User: The target is an iron ABC transporter substrate-binding protein from Picosynechococcus: MANITYVPANKDVIAADGANLREKALQNGVDLYTFGGKLMNCGGVGQCGTCIVEILEGMENLSPKTDFEERRLKRKPPTYRLACQTLAHGDVVVKTKP

The starting antibody Fv is: VH: QVQLVQSGAEVKKPGASVKVSCKAFGYISDNYFIHWVRQAPGQGLEWVGWILMSTGKTKYAQKFQGRVTMTRDTSISTAYMELSRLRSDDTAVYYCAREDVFPEQDISIVWGQGTMVTVSS VL: DIQMTQSPSSVSASVGDRVTIACRASQDIIKLLNWYQQRPGKAPQLLIYAADKLASGVPSRFSGSGSGTDFTLTINSLQPEDFATYYCQQTYSSVRTFGGGTKLEIK

Predicted starting complex, target first:
């Protein structure tokens, strides 16, 4: 089980092991996209890089970065992930729209 | 400027509990963590746990699991740490420290002044 | 828990010296490491975050480096106010851990 906490929305989501951060955010009414991201997102297929989140707690509980994430987030802090490519295997605190 | 003010020193007997408070001034939002860190006399820093003020979510160091409870009252911007079944090696200065979710500038950590807890027979 | 090992436990140095302090993590923490300074009788203060980024208001004579498991704090041209105890802390895990500290004393 994974407890996913989204901030600043302040939503606590209990999910199965391996839950996708984008899917759980959307299923629970958590807004992931800035205005520009809302215009440019790829619908969650993981190709556009617009679902950027910051991991505040629980980095150790996440799936490894994908090759796409490594390229897209190269200039971002190491705590930045693409929600659509990130699976949670334990507790995590996720900052949306960093 | 944000400031953390902690409750005063405590003297306790073994087996008792202590509850230390940490009140935040100068910050309106609840989007921050309060960490609790202790330091026994002449010793290093030891992390006890954190509480996310906006949700009440907590995480504790394994050594304190079952003995520590962290709570908050957002209406007065105050975090609490309660440590039960005290023993002499719990004698320490207990600090609270604030970490913002949305820092105005680069990361900074604001510390309280510390609360001395003495556990003696 | 992730173990953090600091060395040396103490160091004596003179004003104007360059000092390096090492910190080793028991597992890969990428660059998620903070350095703190604690003067006697005072609360700790953040010096460096994310291994190599200076916190606000910290003099440029402080620098950090490292990634993975091995990290270094460097103080160039020591000043009298730099005689304190220094701690590393990993922030990779939700369960934070500190190194044992390094006391920097005046020679």
């Amino acid at each position: 089980m994974a407890n996913i906490t989204y901030v600043p929305a302040n939503k606590d989501v209990i999910a199965a092991d391996g839950a996708n951060l984008r899917e759980k955010a959307l299923q629970n009414g958590v807004d992931l996209y800035t205005f520009g991201g809302k215009l440019m997102n790829c619908g969650g297929v993981g190709q556009c890089g617009t679902c950027i989140v910051e991991i505040l707690e629980g980095m150790e509980n996440l799936s490894p970065k994908t090759d796409f994430e490594e390229r897209r987030l190269k200039r971002k802090p190491p705590t930045y992930r693409l929600a659509c490519q990130t699976l949670a295997h334990g507790d995590v605190v996720v900052k949306t729209k960093p | 400027q944000v400031q953390l003010v902690q409750s005063g020193a405590e003297v306790k007997k073994p087996g008792a509990s202590v509850k230390v408070s940490c009140k935040a001034f100068g910050y309106i939002s609840d989007n921050y963590f309060i960490h609790w860190v202790r330091q026994a006399p002449g010793q290093g820093l030891e992390w006890v746990g954190w509480i996310l003020m906006s949700t009440g979510k907590t995480k504790y160091a394994q050594k304190f699991q079952g003995r520590v409870t962290m709570t908050r009252d957002t209406s007065i911007s105050t975090a609490y740490m309660e440590l039960s079944r005290l023993r002499s090696d719990d004698t320490a200065v207990y600090y609270c420290a604030r970490e913002d979710v949305f820092p105005e500038q680069d990361i900074s950590i604001v510390w309280g002044q510390g609360t001395m807890v003495t556990v003696s027979s | 828990d992730i173990q953090m090992t600091q060395s040396p436990s103490s160091v004596s140095a003179s004003v104007g010296d360059r000092v390096t302090i090492a910190c080793r993590a028991s597992q890969d923490i990428i660059k998620l490491l903070n350095w703190y300074q604690q003067r006697p009788g005072k609360a700790p203060q953040l010096l460096i975050y994310a291994a190599d980024k200076l916190a606000s208001g910290v003099p440029s004579r402080f620098s950090g480096s490292g990634s993975g498991t091995d990290f270094t704090l460097t103080i160039n041209s020591l000043q009298p106010e730099d005689f304190a105890t220094y701690y590393c802390q990993q922030t990779y895990s939700s369960v934070r851990t500190f190194g044992g500290g390094t006391k920097l004393e005046i020679k």

Where do they meet?

Advisor: The site spans the target's L56 to E60, including the acidic E57, plus N3, T5, P8, N10, P78, T79, V93 and K95. Antibody residues carry H: (heavy) or L: (light), target residues have no prefix, and numbering is sequential along each chain. All structures and binding effects here are computed, not measured.

User: What do H:E104P and H:I107K do in the first round?

Advisor: Neither original CDR-H3 residue touches the target consistently. The pair ranks higher and becomes the running best. The new residues make no lasting contact either, so the interface explains neither the gain nor which replacement supplies it.

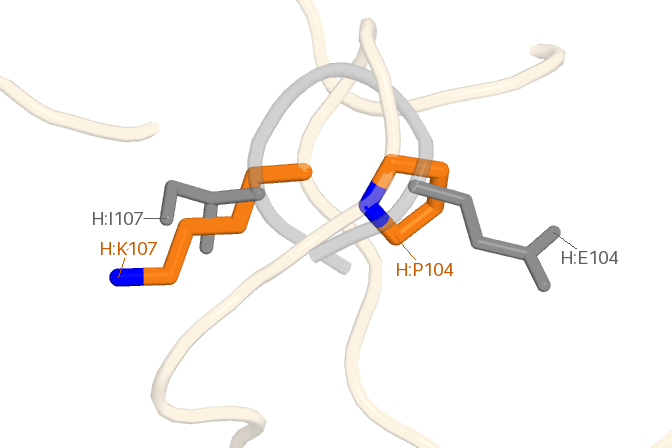
H:E104P and H:I107K, old side chains gray and new orange, with no target residue (blue in other close-ups) near enough to draw. The close-ups each come from a single predicted structure, whose polar contacts are dashed; a bond that most other predictions lack is treated as absent in the text.

User: And H:K57L with H:F102D?

Advisor: H:K57 in CDR-H2 hydrogen-bonds to T5 and the N3 backbone and rests on V93; H:F102 in CDR-H3 lies against P8 and K95. The predicted effect is negative. Aspartate forms a salt bridge with K95 but leaves P8, while leucine only grazes the lysine's partners. Either loss could be responsible.

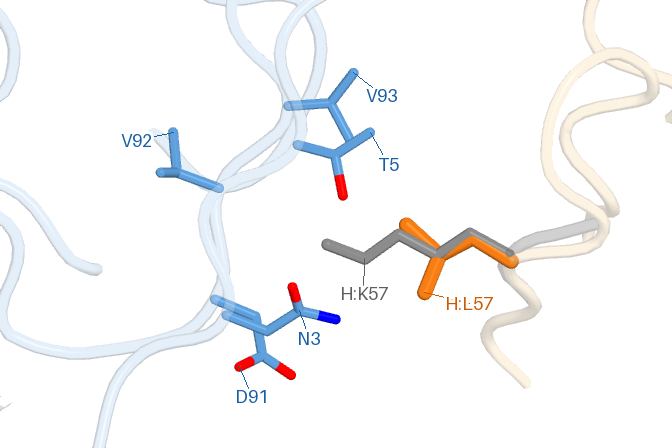
H:K57L beside N3, T5 and V93.

User: What about L:R96Y?

Advisor: This CDR-L3 arginine forms a salt bridge with E57. The replacement ranks lower. Tyrosine hydrogen-bonds to E57 and packs against it, but L:S94 loses its bonds to E57 and G58, and H:K57 its bond to N3. The large ring may unsettle the fit.

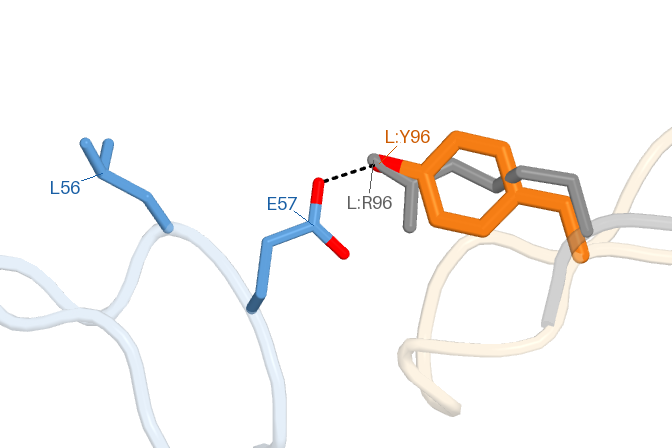
L:R96Y with L56 and E57.

User: How does H:L52Y fare?

Advisor: H:L52 in CDR-H2 only brushes T5, V7 and V93. Tyrosine is expected to hurt. It reaches V7 and bonds to N10, but apparently at its neighbours' expense: the hydrogen bonds from H:S54 to N10 and H:K57 to N3 disappear.

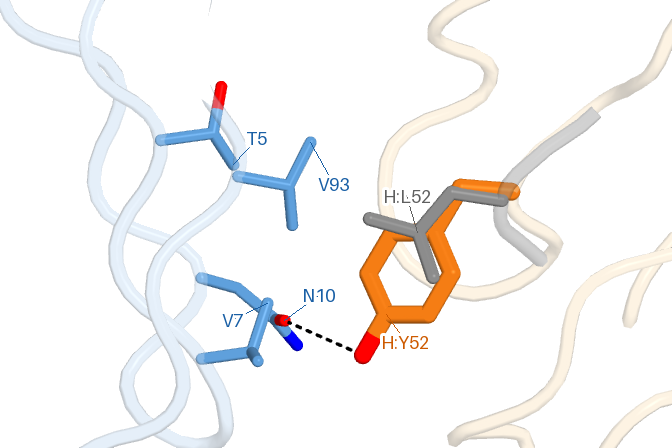
H:L52Y among T5, V7, N10 and V93.

User: And H:F33L, in CDR-H1?

Advisor: The phenylalanine sits against L56 and E57. Leucine is strongly disfavored by the calculation. The complex cannot be modelled reliably, so no contacts explain why.

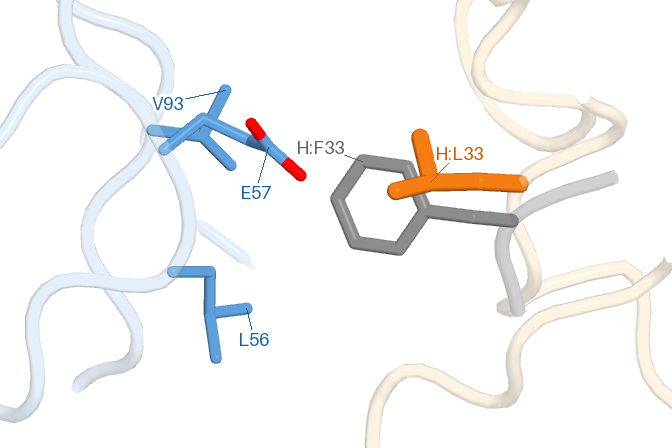
H:F33L near L56, E57 and V93.

User: What about H:F33I?

Advisor: It replaces the same ring on L56 and E57, and ranks lower than the running best. Isoleucine keeps E57 but misses L56, suggesting that it covers this surface less well.

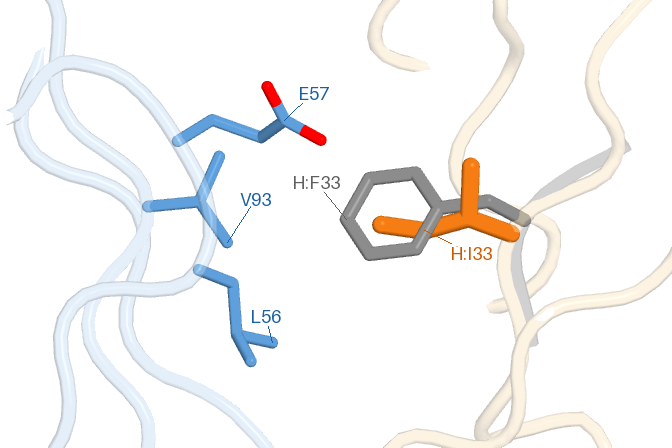
H:F33I with L56, E57 and V93.

User: And H:F33K?

Advisor: Again the ring on L56 and E57 goes, and the ranking is about level. Lysine also misses L56, but packs against E57 and forms a salt bridge with it, which plausibly compensates. H:F33 stays.

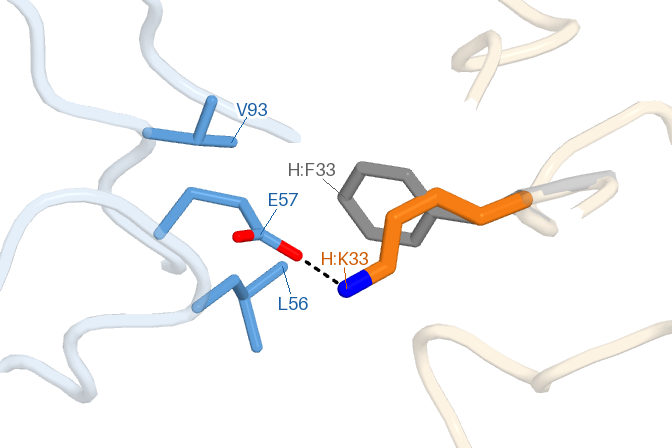
H:F33K beside L56, E57 and V93.

User: What does H:K57M do?

Advisor: The lysine bonds to N3 and T5 and touches V93. Methionine is predicted to destabilize the complex. It lies against D91 and V93, and H:K59 gains a salt bridge with D91, but these seem not to repay the lost hydrogen bonds.

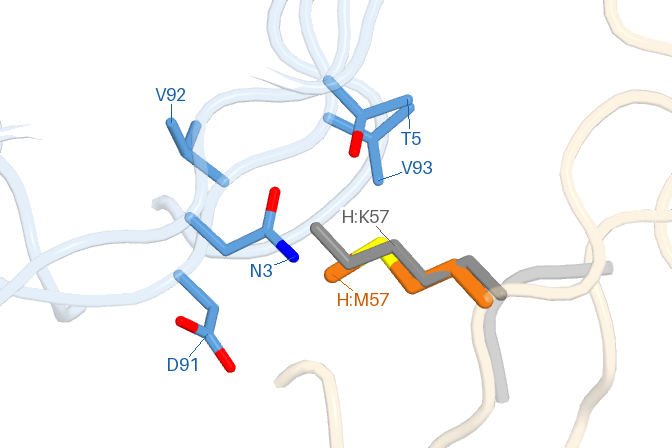
H:K57M among N3, T5, D91 and V93.

User: How about H:K57L with L:S94T?

Advisor: H:K57 holds N3, T5 and V93, while L:S94 in CDR-L3 hydrogen-bonds to E57, the G58 backbone and, through its own backbone, E60. This round ranks far lower. Leucine hardly reaches the lysine's partners, and threonine keeps G58 and E60 but loses E57. Polar losses on both chains may add up, though their shares are unknown.

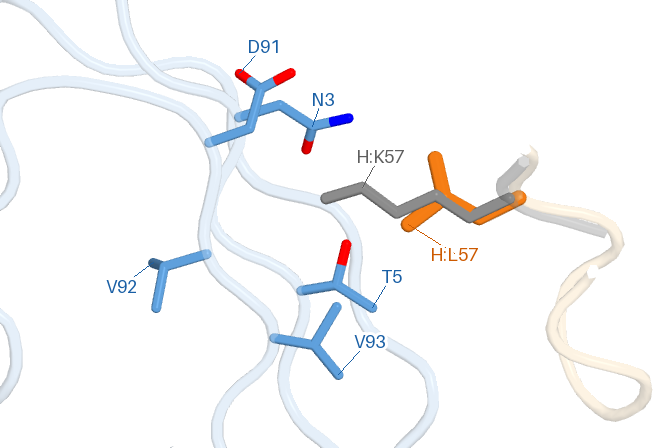
H:K57L near N3, T5 and V93.

User: And L:Y92F?

Advisor: This CDR-L3 tyrosine rests on M59 and E60. The predicted effect is roughly neutral, so tyrosine stays. Phenylalanine keeps both contacts and adds a backbone hydrogen bond with E60, suggesting that the hydroxyl contributes little.

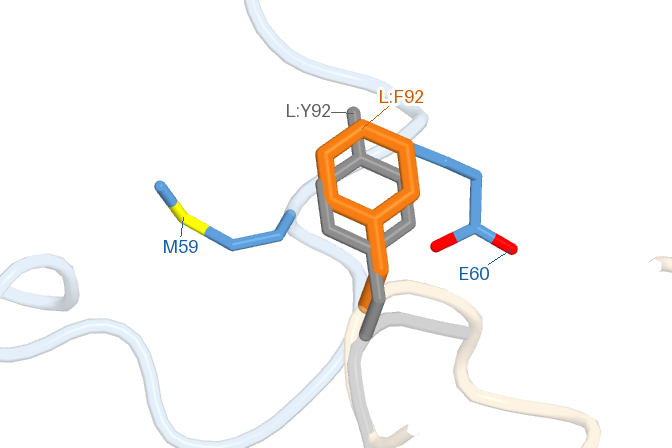
L:Y92F with M59 and E60.

User: What happens with H:S54Y?

Advisor: The CDR-H2 serine hydrogen-bonds to N10. Tyrosine is expected to hurt greatly. It merely leans on N10, while H:K57 loses its N3 bond and L:I30 leaves P78. This spot probably suits a small polar group.

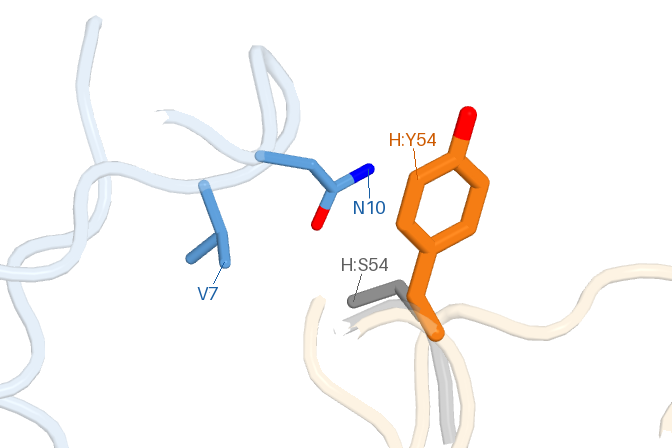
H:S54Y beside V7 and N10.

User: And L:L32P, in CDR-L1?

Advisor: The leucine touches M59 and T79. The calculation disfavors proline. Only the M59 contact remains, perhaps because proline has less reach and constrains the loop.

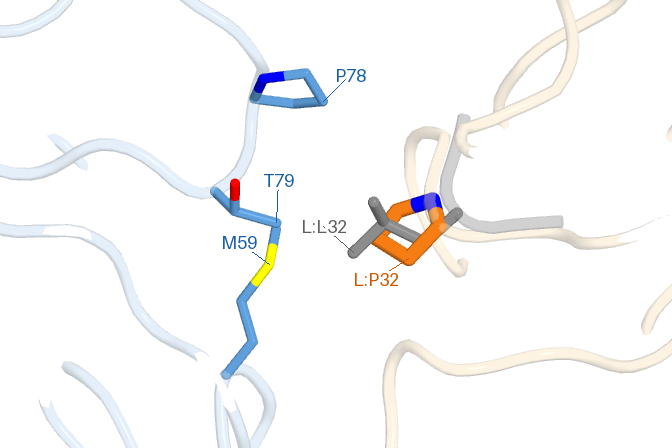
L:L32P near M59, P78 and T79.

User: What about H:F33Y with L:L32W?

Advisor: H:F33 covers L56 and E57, and L:L32 covers M59 and T79. The predicted effect is strongly negative. No dependable arrangement of the complex emerges; both side chains grow, so crowding is possible, but neither can be singled out.

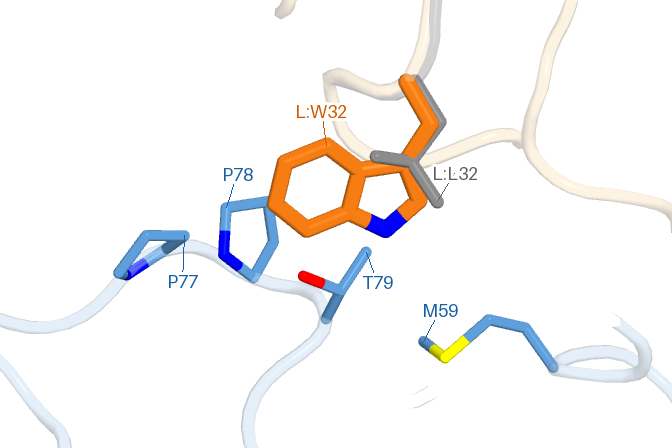
L:L32W laid onto the earlier design's pose, with M59, P77, P78 and T79.

User: How does L:S94Y do?

Advisor: The serine bonds to E57, G58 and E60. Tyrosine ranks far lower. The antibody's placement becomes uncertain, so lack of room for the ring is only a guess.

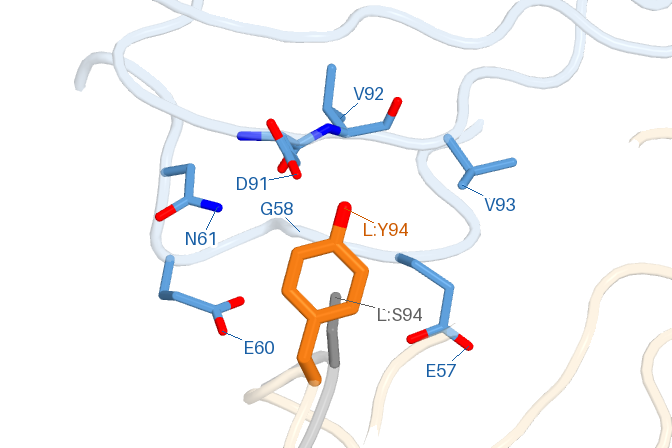
L:S94Y among E57, G58 and E60.

User: And L:R96H?

Advisor: This removes the arginine's salt bridge with E57. Histidine is predicted to stabilize the complex and joins the running best. It hydrogen-bonds to E57, while H:K59 pairs with D91, H:W50 meets V93 and L:K31 takes over P78 from L:I30. L:L32 lets go of T79, and L:S94 of E57. Unlike tyrosine here, histidine preserves the bonds to G58 and N3, so its compact ring may fit better.

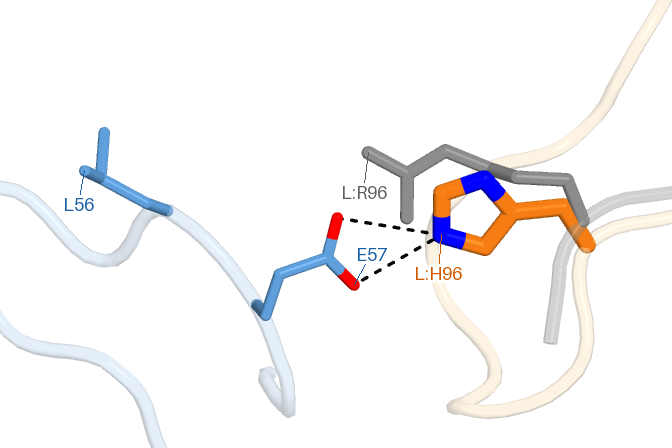
L:R96H beside L56 and E57.

User: What about H:S54I with H:F102Y?

Advisor: H:S54 bonds to N10, and H:F102 rests on P8 and K95. The pair is disfavored by the calculation. Tyrosine keeps both contacts, whereas isoleucine touches N10 without bonding and H:T55 loses N10. That points toward H:S54I, although this round does not isolate it.

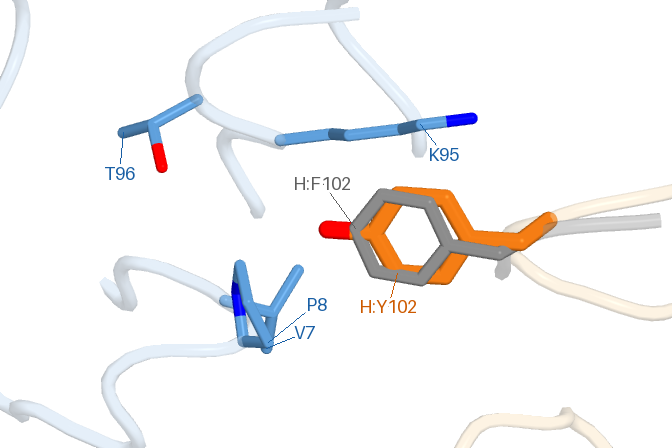
H:F102Y with V7, P8 and K95.

User: And H:E99R?

Advisor: This CDR-H3 glutamate sits near E57, another negative charge. Arginine is expected to help and enters the running best. It forms a salt bridge with E57 and hydrogen-bonds to the L56 backbone, so the gain likely comes from turning repulsion into attraction.

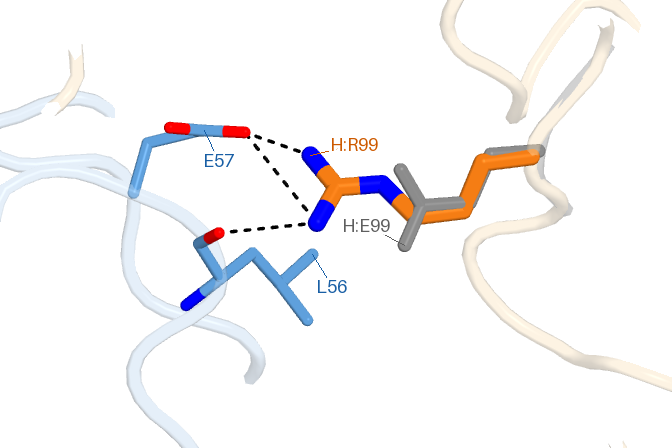
H:E99R near L56 and E57.

User: What does H:V101I do?

Advisor: This CDR-H3 valine touches L56 and K95, and its backbone bonds to K95. The ranking hardly moves, so valine stays. Isoleucine keeps those contacts and adds V7, apparently tolerated without benefit.

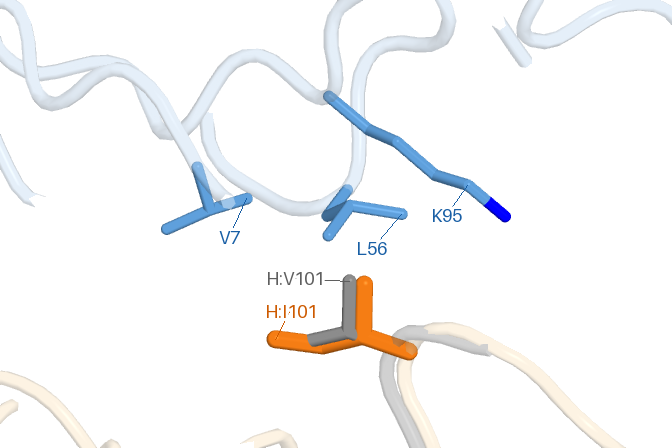
H:V101I among V7, L56 and K95.

User: Which design is best overall?

Advisor: The one carrying H:E99R, H:E104P, H:I107K and L:R96H, which ranks far higher than the start and has a confidently predicted interface: VH: QVQLVQSGAEVKKPGASVKVSCKAFGYISDNYFIHWVRQAPGQGLEWVGWILMSTGKTKYAQKFQGRVTMTRDTSISTAYMELSRLRSDDTAVYYCARRDVFPPQDKSIVWGQGTMVTVSS VL: DIQMTQSPSSVSASVGDRVTIACRASQDIIKLLNWYQQRPGKAPQLLIYAADKLASGVPSRFSGSGSGTDFTLTINSLQPEDFATYYCQQTYSSVHTFGGGTKLEIK

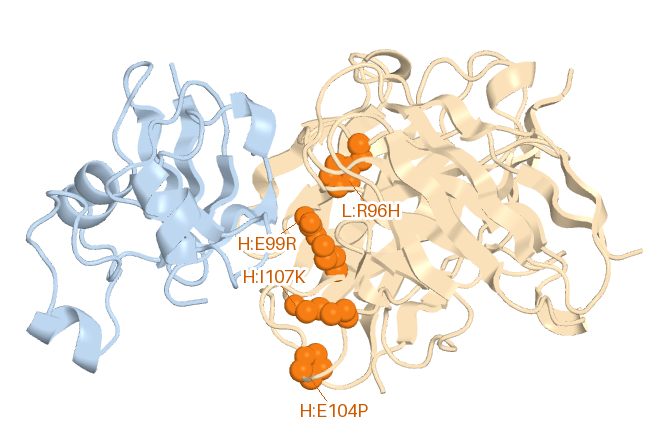
The whole final complex, target pale blue and antibody pale orange, with replaced side chains as orange spheres.

User: What does this target want from a binder?

Advisor: The predictions favor surrounding E57 with complementary partners: a positive charge at H:R99, and hydrogen bonds from H:W50 and the compact L:H96. They favor small polar side chains at H:S54, for N10, and L:S94, for the G58 backbone, and lysine at H:K57 for N3 and T5. H:K59 pairs with D91, and L:S93 bonds to E60.

Modelled packing comes from H:F33 on L56 and E57, where only lysine matches phenylalanine among those tried, from H:V101 and H:F102 around K95, and from L:L32 and L:Y92 around M59. The H:P104 and H:K107 pair is favored without steady contact.

The calculation argues against an acid facing E57, tyrosine in place of H:L52, H:S54 or L:S94, branched aliphatic replacements for H:F33, and trading hydrogen bonds for nonpolar contact.